The target is a DUF1844 domain-containing protein, with the sequence: MHSEPGQPDGDPVEPIDPVLPVPSADPTAAADPSAGTGGVDPSVSATRDIADVAAVEVITTAAVHLMSAAAVKCGLAEDGPQGRGADYLDLDEARKLITALAALVTAAAPDIGNQHARSLRDGLRSLQLAFREASAFPDAPGEGPGERFTGSVV

The starting binder has the sequence: SSARERFRETFFPIFFSPLKNGTGFRAEFRALIREDDDDDDDDFEEFLDAVDDFANDENYDDDEFEEASDVFSKFFSNHPALRRQFRFFRR

Backbone model:
């Protein structure tokens, strides 16, 4: 229990709103009031106001995107320009992505719940193994991408 | 192929769990679908109904896993923005 001496009002950008358009401060959408555009990009309304998104959602979404990009760079895509997943293989990029993912998951695990943390760690481990299998000269144990955060995967 | 299958198996629970709880994945999926076509809201609701069927079953057998993979692959092939983000599903 704490009291705040001032009221750090977040941002009441709309001083008055009799009917509606609280998330959409669009001055031009007379013909399109629901999906309005203008000063605030409609993409904000499509993805919800970031002020209303829980941290676990943001973190999990970011981790999912890191996992997807890393999988493609490890050669796991279903198809590429020549119909092969290996067409997108790029282990220098995969290492960057897996390292970032490992750091994110390790830092966030206490805050995202056991089920999410387990799932993300399982995906990360799968990618670390795929990275080793794709490497012509695999890193020594403990030296692969993200292993300074997770420990050796071999 | 084996590495791809191992990764897909770890990935589906991440999708199913957030989508079942109505978290940010629904908003992100809708935003990506709208990048391709504003009229895809009906397809998105049908996809969510199919995903909710899988999200309510925490013990997937091989047949359910294959069915879920087919649902995702079919939906992603019809929505290029999503497919560009998740390229490990079959066409």
């Amino acid at each position: 229990m704490h009291s705040e001496p001032g009221q750090p009002d977040g941002d009441p950008v709309e001083p008055i709103d009799p009917v509606l358009p609280v998330p959409s401060a669009d001055p031009t959408a007379a013909a399109d009031p629901s999906a309005g555009t203008g000063g605030v990009d409609p993409s904000v309304s499509a993805t919800r106001d970031i002020a209303d998104v829980a941290a676990v959602e943001v973190i999990t979404t970011a981790a999912v995107h890191l996992m997807s990009a890393a999988a493609v760079k490890c050669g796991l895509a279903e198809d590429g320009p020549q119909g092969r997943g290996a067409d997108y293989l790029d282990l220098d990029e995969a290492r960057k992505l897996i390292t970032a993912l490992a750091a994110l998951v390790t830092a966030a695990a206490p805050d995202i719940g056991n089920q999410h943390a387990r799932s993300l760690r399982d995906g990360l481990r799968s990618l670390q193994l795929a990275f080793r299998e794709a490497s012509a000269f695999p890193d020594a144990p403990g030296e692969g991408p993200g292993e300074r955060f997770t420990g050796s995967v071999v | 192929s084996s590495a791809r299958e191992r990764f897909r198996e770890t990935f589906f629970p991440i999708f199913f769990s957030p989508l079942k709880n109505g978290t940010g994945f629904r908003a992100e999926f809708r935003a990506l679908i709208r990048e391709d076509d504003d009229d895809d809201d009906d397809d998105f609701e049908e996809f969510l109904d199919a995903v909710d069927d899988f999200a309510n079953d925490e013990n997937y057998d091989d047949d359910e896993f294959e069915e879920a993979s087919d649902v995702f692959s079919k939906f992603f092939s019809n929505h290029p923005a999503l497919r560009r983000q998740f390229r490990f599903f079959r066409r």

Every structure here is a model of the target with the binder, and every outcome is predicted from such models rather than measured.

Trial 1. What does F11E do? Binder F11, in helix 1, rests against target V64 and M67.

Result: Predicted binding is far weaker, and the starting binder remains the parent sequence, on which the next edit is made. The variant cannot be placed reliably. Glutamate probably fails because it brings a charge to a nonpolar patch.

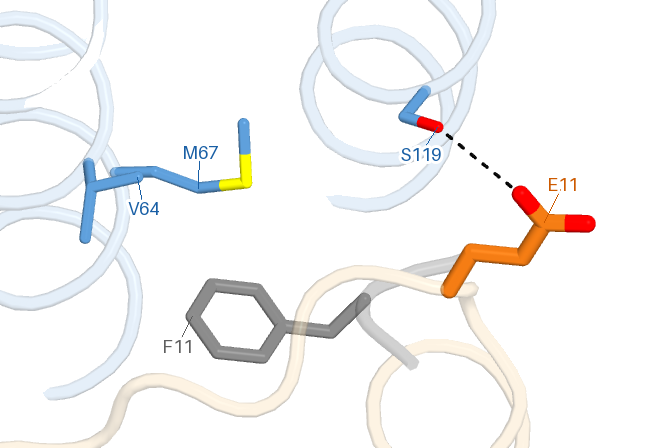
F11E near target V64, M67 and S119, with the old side chain gray, the new one orange and target residues blue. Here and below, any dashes link polar atoms that lie close in one sampled model; a bond that most other predictions lack is treated as absent in the text.

Trial 2. How do the loop edits F86S and R87L fare together? Binder F86 touches target V64 and S68. Binder R87 lies against target V72 and Y88 and hydrogen-bonds to Y88 and, backbone to backbone, to E78.

Result: The pair scores far below the parent sequence and is dropped. No dependable binding mode emerges. Losing either the aromatic ring or the arginine's contacts could be responsible.

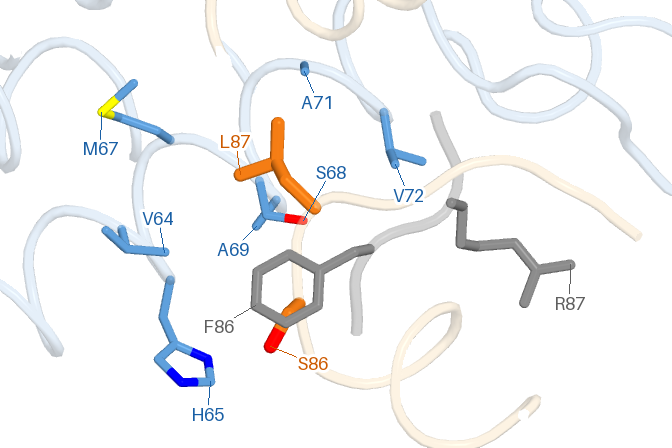
F86S and R87L, overlaid on the earlier pose, near target V64, S68 and V72.

Trial 3. What follows from F89H? Binder F89 sits in a loop and only grazes target E78.

Result: Computed binding goes down sharply, so F89 stays. The modelled complex is uncertain, and the faint original contact does not explain so large a loss.

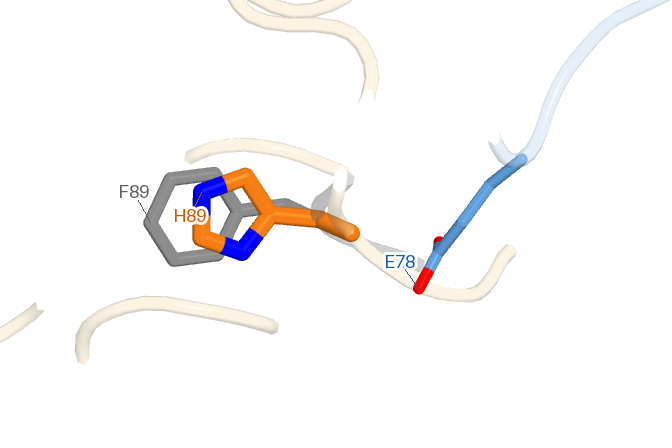
F89H beside target E78.

Trial 4. What is the effect of R4F in helix 1? Binder R4 hydrogen-bonds to the backbone of target L76 and A77, touches L76 and E78, and forms a salt bridge with E78.

Result: Predicted affinity is much lower, and the edit is discarded. The binder's placement becomes unreliable, plausibly because a phenyl ring can supply neither the hydrogen bonds nor the positive charge that suit this target loop.

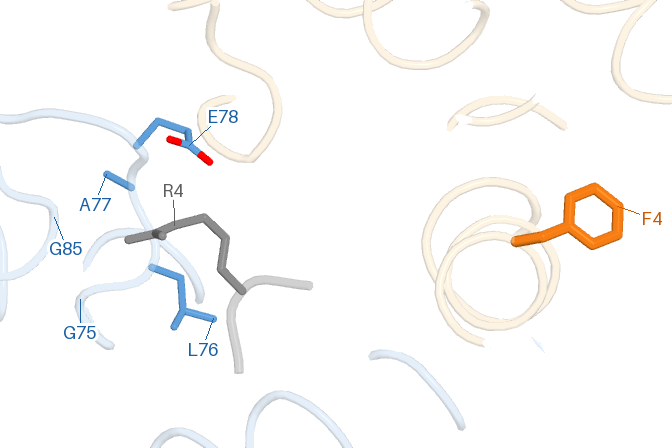
R4F, overlaid on the earlier pose, near target L76, A77 and E78.

Trial 5. What happens with T10A and P18D, both in helix 1? Binder T10 contacts target D122, and binder P18 contacts target H116.

Result: Predicted binding is stronger, and the variant becomes the parent sequence. The binder shifts: A10 still meets target D122, while D18 lies against target T60 and T61 and hydrogen-bonds to T61. Binder T23 and R90 gain backbone hydrogen bonds to target E57 and E78 respectively, though binder R8 loses its salt bridge to E78. The new polar contacts may help, but neither edit can be credited alone.

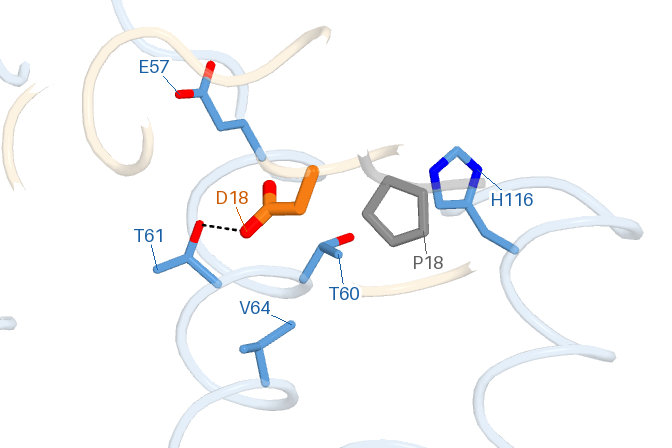
P18D among target T60, T61 and H116.

Trial 6. How does F86I compare with the parent sequence? The ring of binder loop residue F86 leans on target V64 and S68.

Result: It is inferior by the score and is not kept. I86 only brushes target S68, and the binder moves, losing hydrogen bonds to target E57 and L76 while gaining contacts elsewhere. A shorter, branched side chain apparently covers this surface less well than a flat ring.

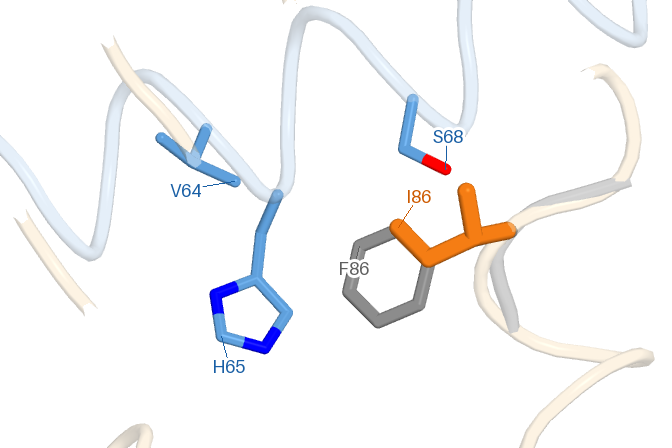
F86I near target V64, H65 and S68.

Trial 7. What comes of G22N? Binder G22, in a loop, makes only slight contact with target E57.

Result: Computed binding goes up, and G22N joins the parent sequence. N22 settles against target E57 and hydrogen-bonds to its backbone and to target T61. An amide can both donate and accept hydrogen bonds, and these seem to outweigh the backbone bonds to E57 that binder T23 and G24 give up.

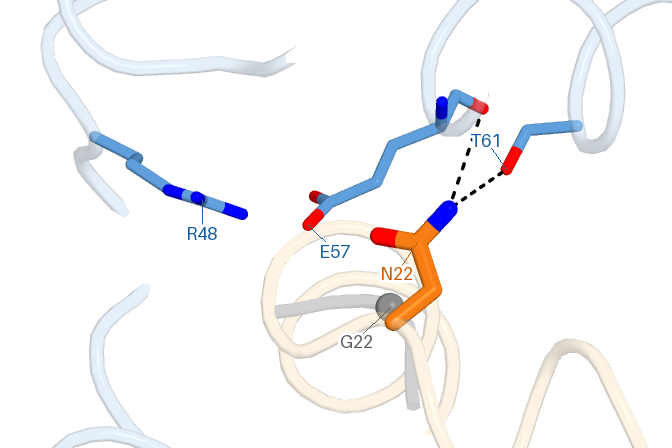
G22N near target R48, E57 and T61.

Trial 8. What do R6K and R30L do together? Binder R6, in helix 1, forms a salt bridge with target E133, while binder R30, in helix 2, skims target V44.

Result: Predicted affinity is about the same, and the parent sequence is retained. K6 loses the salt bridge and hardly reaches target S126, and L30 has no lasting target contact. This suggests the bridge is dispensable, although the edits could be offsetting each other.

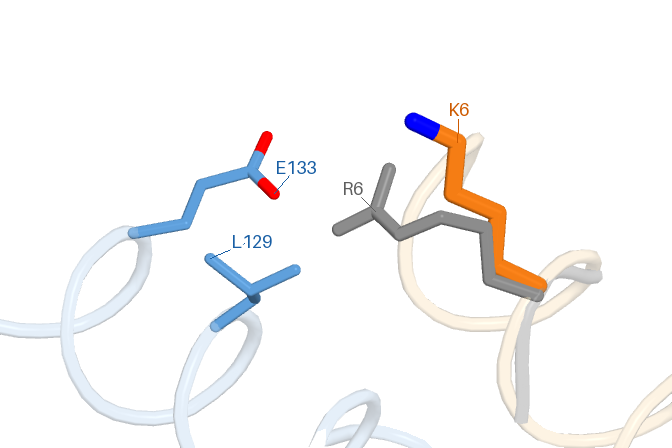
R6K near target L129 and E133.

Trial 9. How does the binder respond to R87E? Its loop residue R87 rests on target V72, A77 and Y88, with hydrogen bonds to Y88 and the E78 backbone.

Result: The variant scores far below the parent sequence and is set aside. E87 keeps only glancing contact with target A77, E78 and Y88. Glutamate is shorter than arginine, and its charge probably sits poorly near the target's acidic E78 and D79.

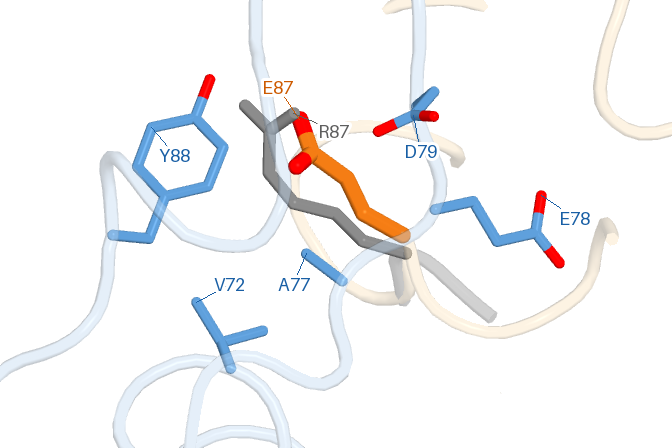
R87E among target V72, A77, E78, D79 and Y88.

Trial 10. What does F11K change? In helix 1, binder F11 still covers target V64 and M67.

Result: Predicted affinity is far lower, so F11 stays. The variant finds no convincing position on the target. Since glutamate also fares badly here, the likely problem is trading a hydrophobic ring for a charge of either sign.

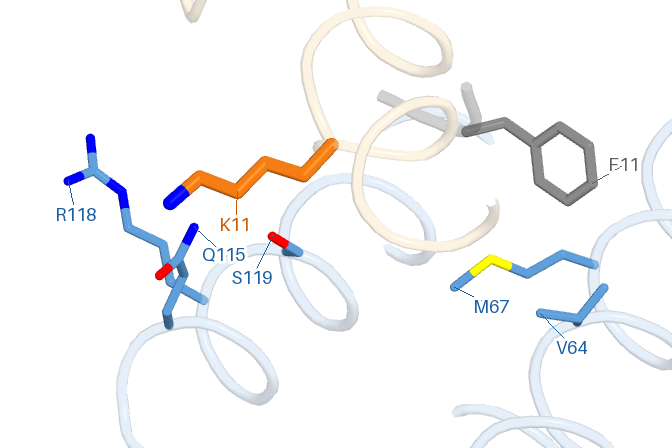
F11K, overlaid on the earlier pose, near target V64, M67 and S119.

Trial 11. What happens when F11K is paired with F88N? Binder F11 meets target V64 and M67, and binder loop residue F88 nestles among target S68, A71, V72, L76 and A77.

Result: Computed binding drops steeply, and neither edit is kept. The arrangement of the complex is again uncertain. Asparagine would seem a poor match for this mostly nonpolar patch, but F11K causes a large loss by itself, so the effect of F88N is unknown.

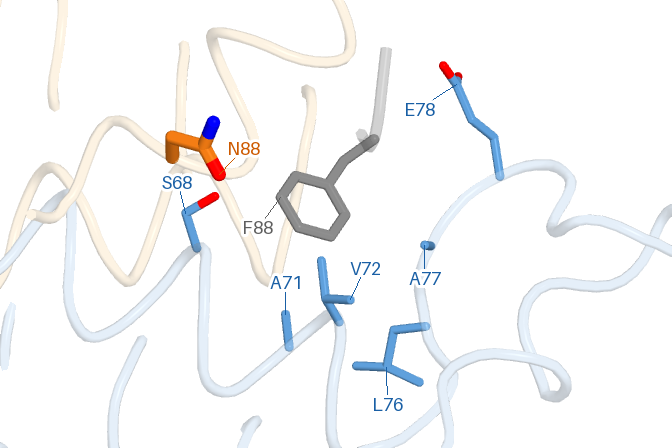
F88N, overlaid on the earlier pose, near target S68, A71, V72, L76 and A77.

Trial 12. How do I14V and F15R fare in helix 1? Binder I14 fits against target M67, S119 and L120, while binder F15 just reaches target V64.

Result: Predicted binding is much weaker, and the parent sequence stands. The new contacts cannot be assigned with confidence. The smaller valine may leave a gap, or arginine may bring charge too close to a nonpolar surface.

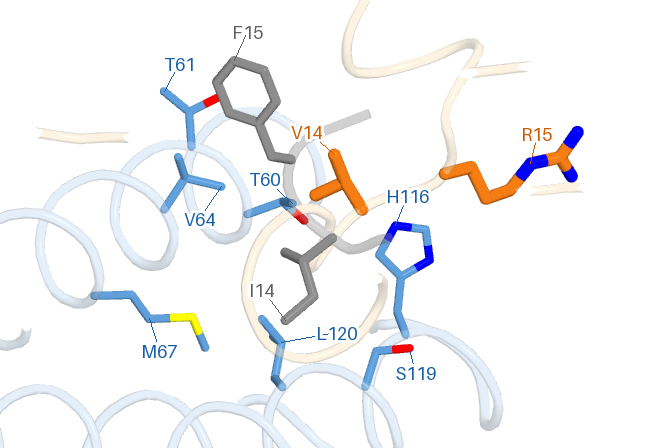
I14V and F15R, overlaid on the earlier pose, near target V64, M67, S119 and L120.

Trial 13. What is the effect of the loop edits R87L and R90Y? Binder R87 engages target V72, A77, E78 and Y88. Binder R90 touches target E78, makes a backbone hydrogen bond to it, and forms a salt bridge with target D79.

Result: By the score the pair is far inferior, and it is dropped. L87 holds no stable target contact, and Y90 merely brushes target E78. Removing positive charge beside an acidic loop is a plausible cause, though each edit's share is unresolved.

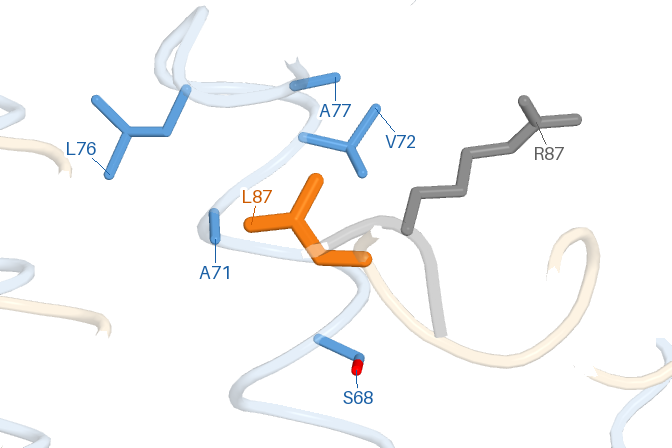
R87L near target V72, L76 and A77, with the old binder overlaid on the new pose.

Trial 14. What follows from E28K with Q85V? Binder E28, in helix 2, hydrogen-bonds to target H65, and binder Q85, in helix 5, has a backbone hydrogen bond to target S68.

Result: Predicted affinity is much lower, and both edits are discarded. The binder shifts, with K28 making no persistent contact and V85 scarcely touching target H65 and S68. Binder F86 also comes away from target V64. Either lost hydrogen bond may have helped to position the binder.

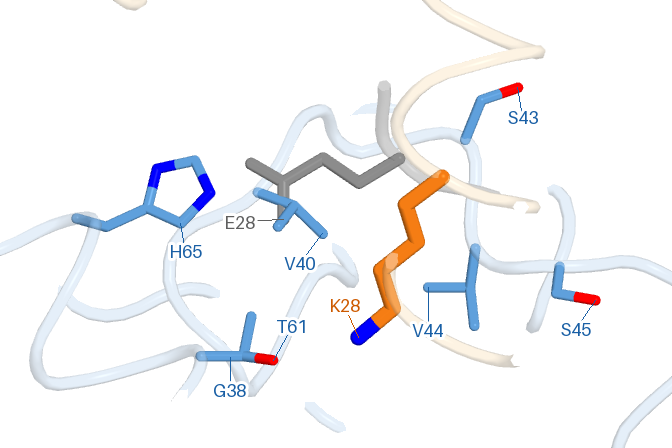
E28K near target S43, V44, T61 and H65.

Trial 15. What do G24F and D62P do together? Binder G24, in helix 2, lightly touches target R48, while binder D62, in helix 4, has no regular contact with the target.

Result: The variant scores above the parent sequence and replaces it. F24 lies against target I50, V53, E57, V58 and T61, while P62 stays off the interface. Binder N22 gains a hydrogen bond to target T60 and binder R8 regains its bridge to target E78, but binder D18 loses contacts with T60 and T61. The new ring, covering a largely nonpolar patch, is a plausible source of the gain, although it is not tested apart from D62P.

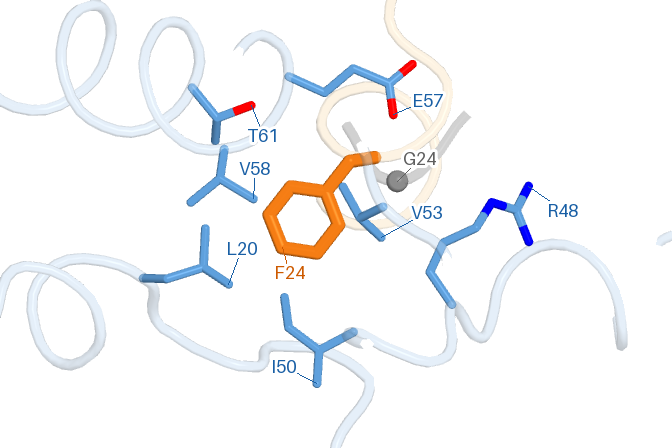
G24F among target I50, V53, E57, V58 and T61.

Trial 16. What comes of P13R? Binder P13, in helix 1, has no sustained contact with the target.

Result: Computed binding goes down, so P13 stays. R13 only grazes target S119 and D122. Binder R6 and R8 lose their salt bridges, and R6 comes near the like-charged target R125. Replacing proline may alter how the helix presents these residues.

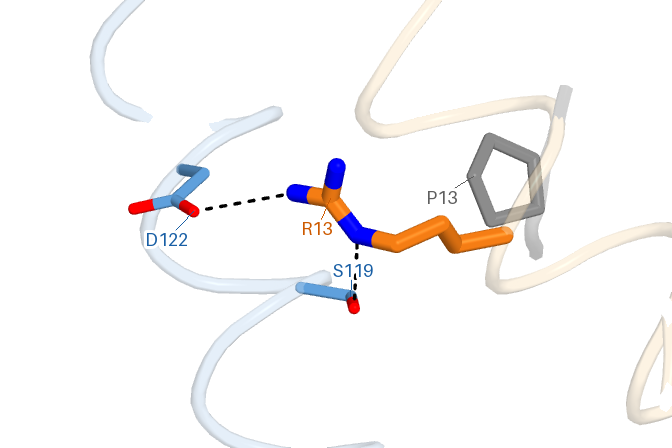
P13R near target S119 and D122.

The best design comes from trial 15 and carries T10A, P18D, G22N, G24F and D62P. Its predicted binding is far stronger than the starting binder's, and its interface is modelled with confidence.

Its sequence is: SSARERFREAFFPIFFSDLKNNTFFRAEFRALIREDDDDDDDDFEEFLDAVDDFANDENYDPDEFEEASDVFSKFFSNHPALRRQFRFFRR

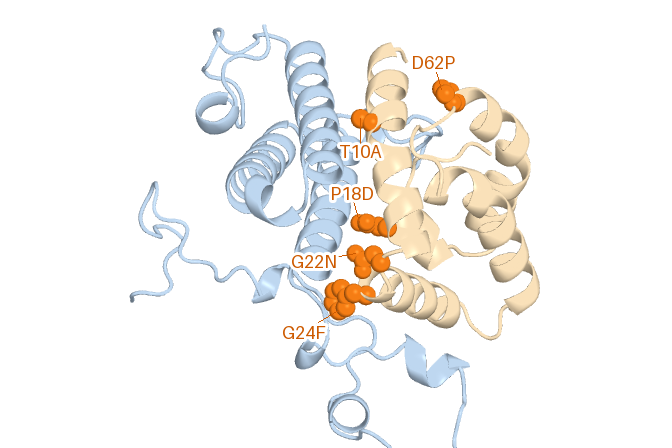
The whole final complex, with the target pale blue, the binder pale orange and side chains that differ from the start as orange spheres.

For this target, the predictions favor hydrophobic side chains over the surface around target V64, M67 and A71, supplied by binder F7, F11, I14, F86 and F88. Single edits support phenylalanine at binder positions 11 and 86, and also at 89, where the reason is unclear. Near target E57 and T61, they favor a hydrogen-bonding amide at binder position 22 and, on the evidence of a paired edit, an aromatic ring at 24 reaching target I50, V53 and V58. Beside the acidic target loop at E78 and D79, they favor arginine at binder positions 4 and 87.

The predictions argue against a charge at binder position 11, isoleucine at 86, an acid at 87 and arginine at 13. They also favor leaving binder I14, F15, E28, Q85 and R90 as they are, though less certainly, because these are changed only alongside another edit.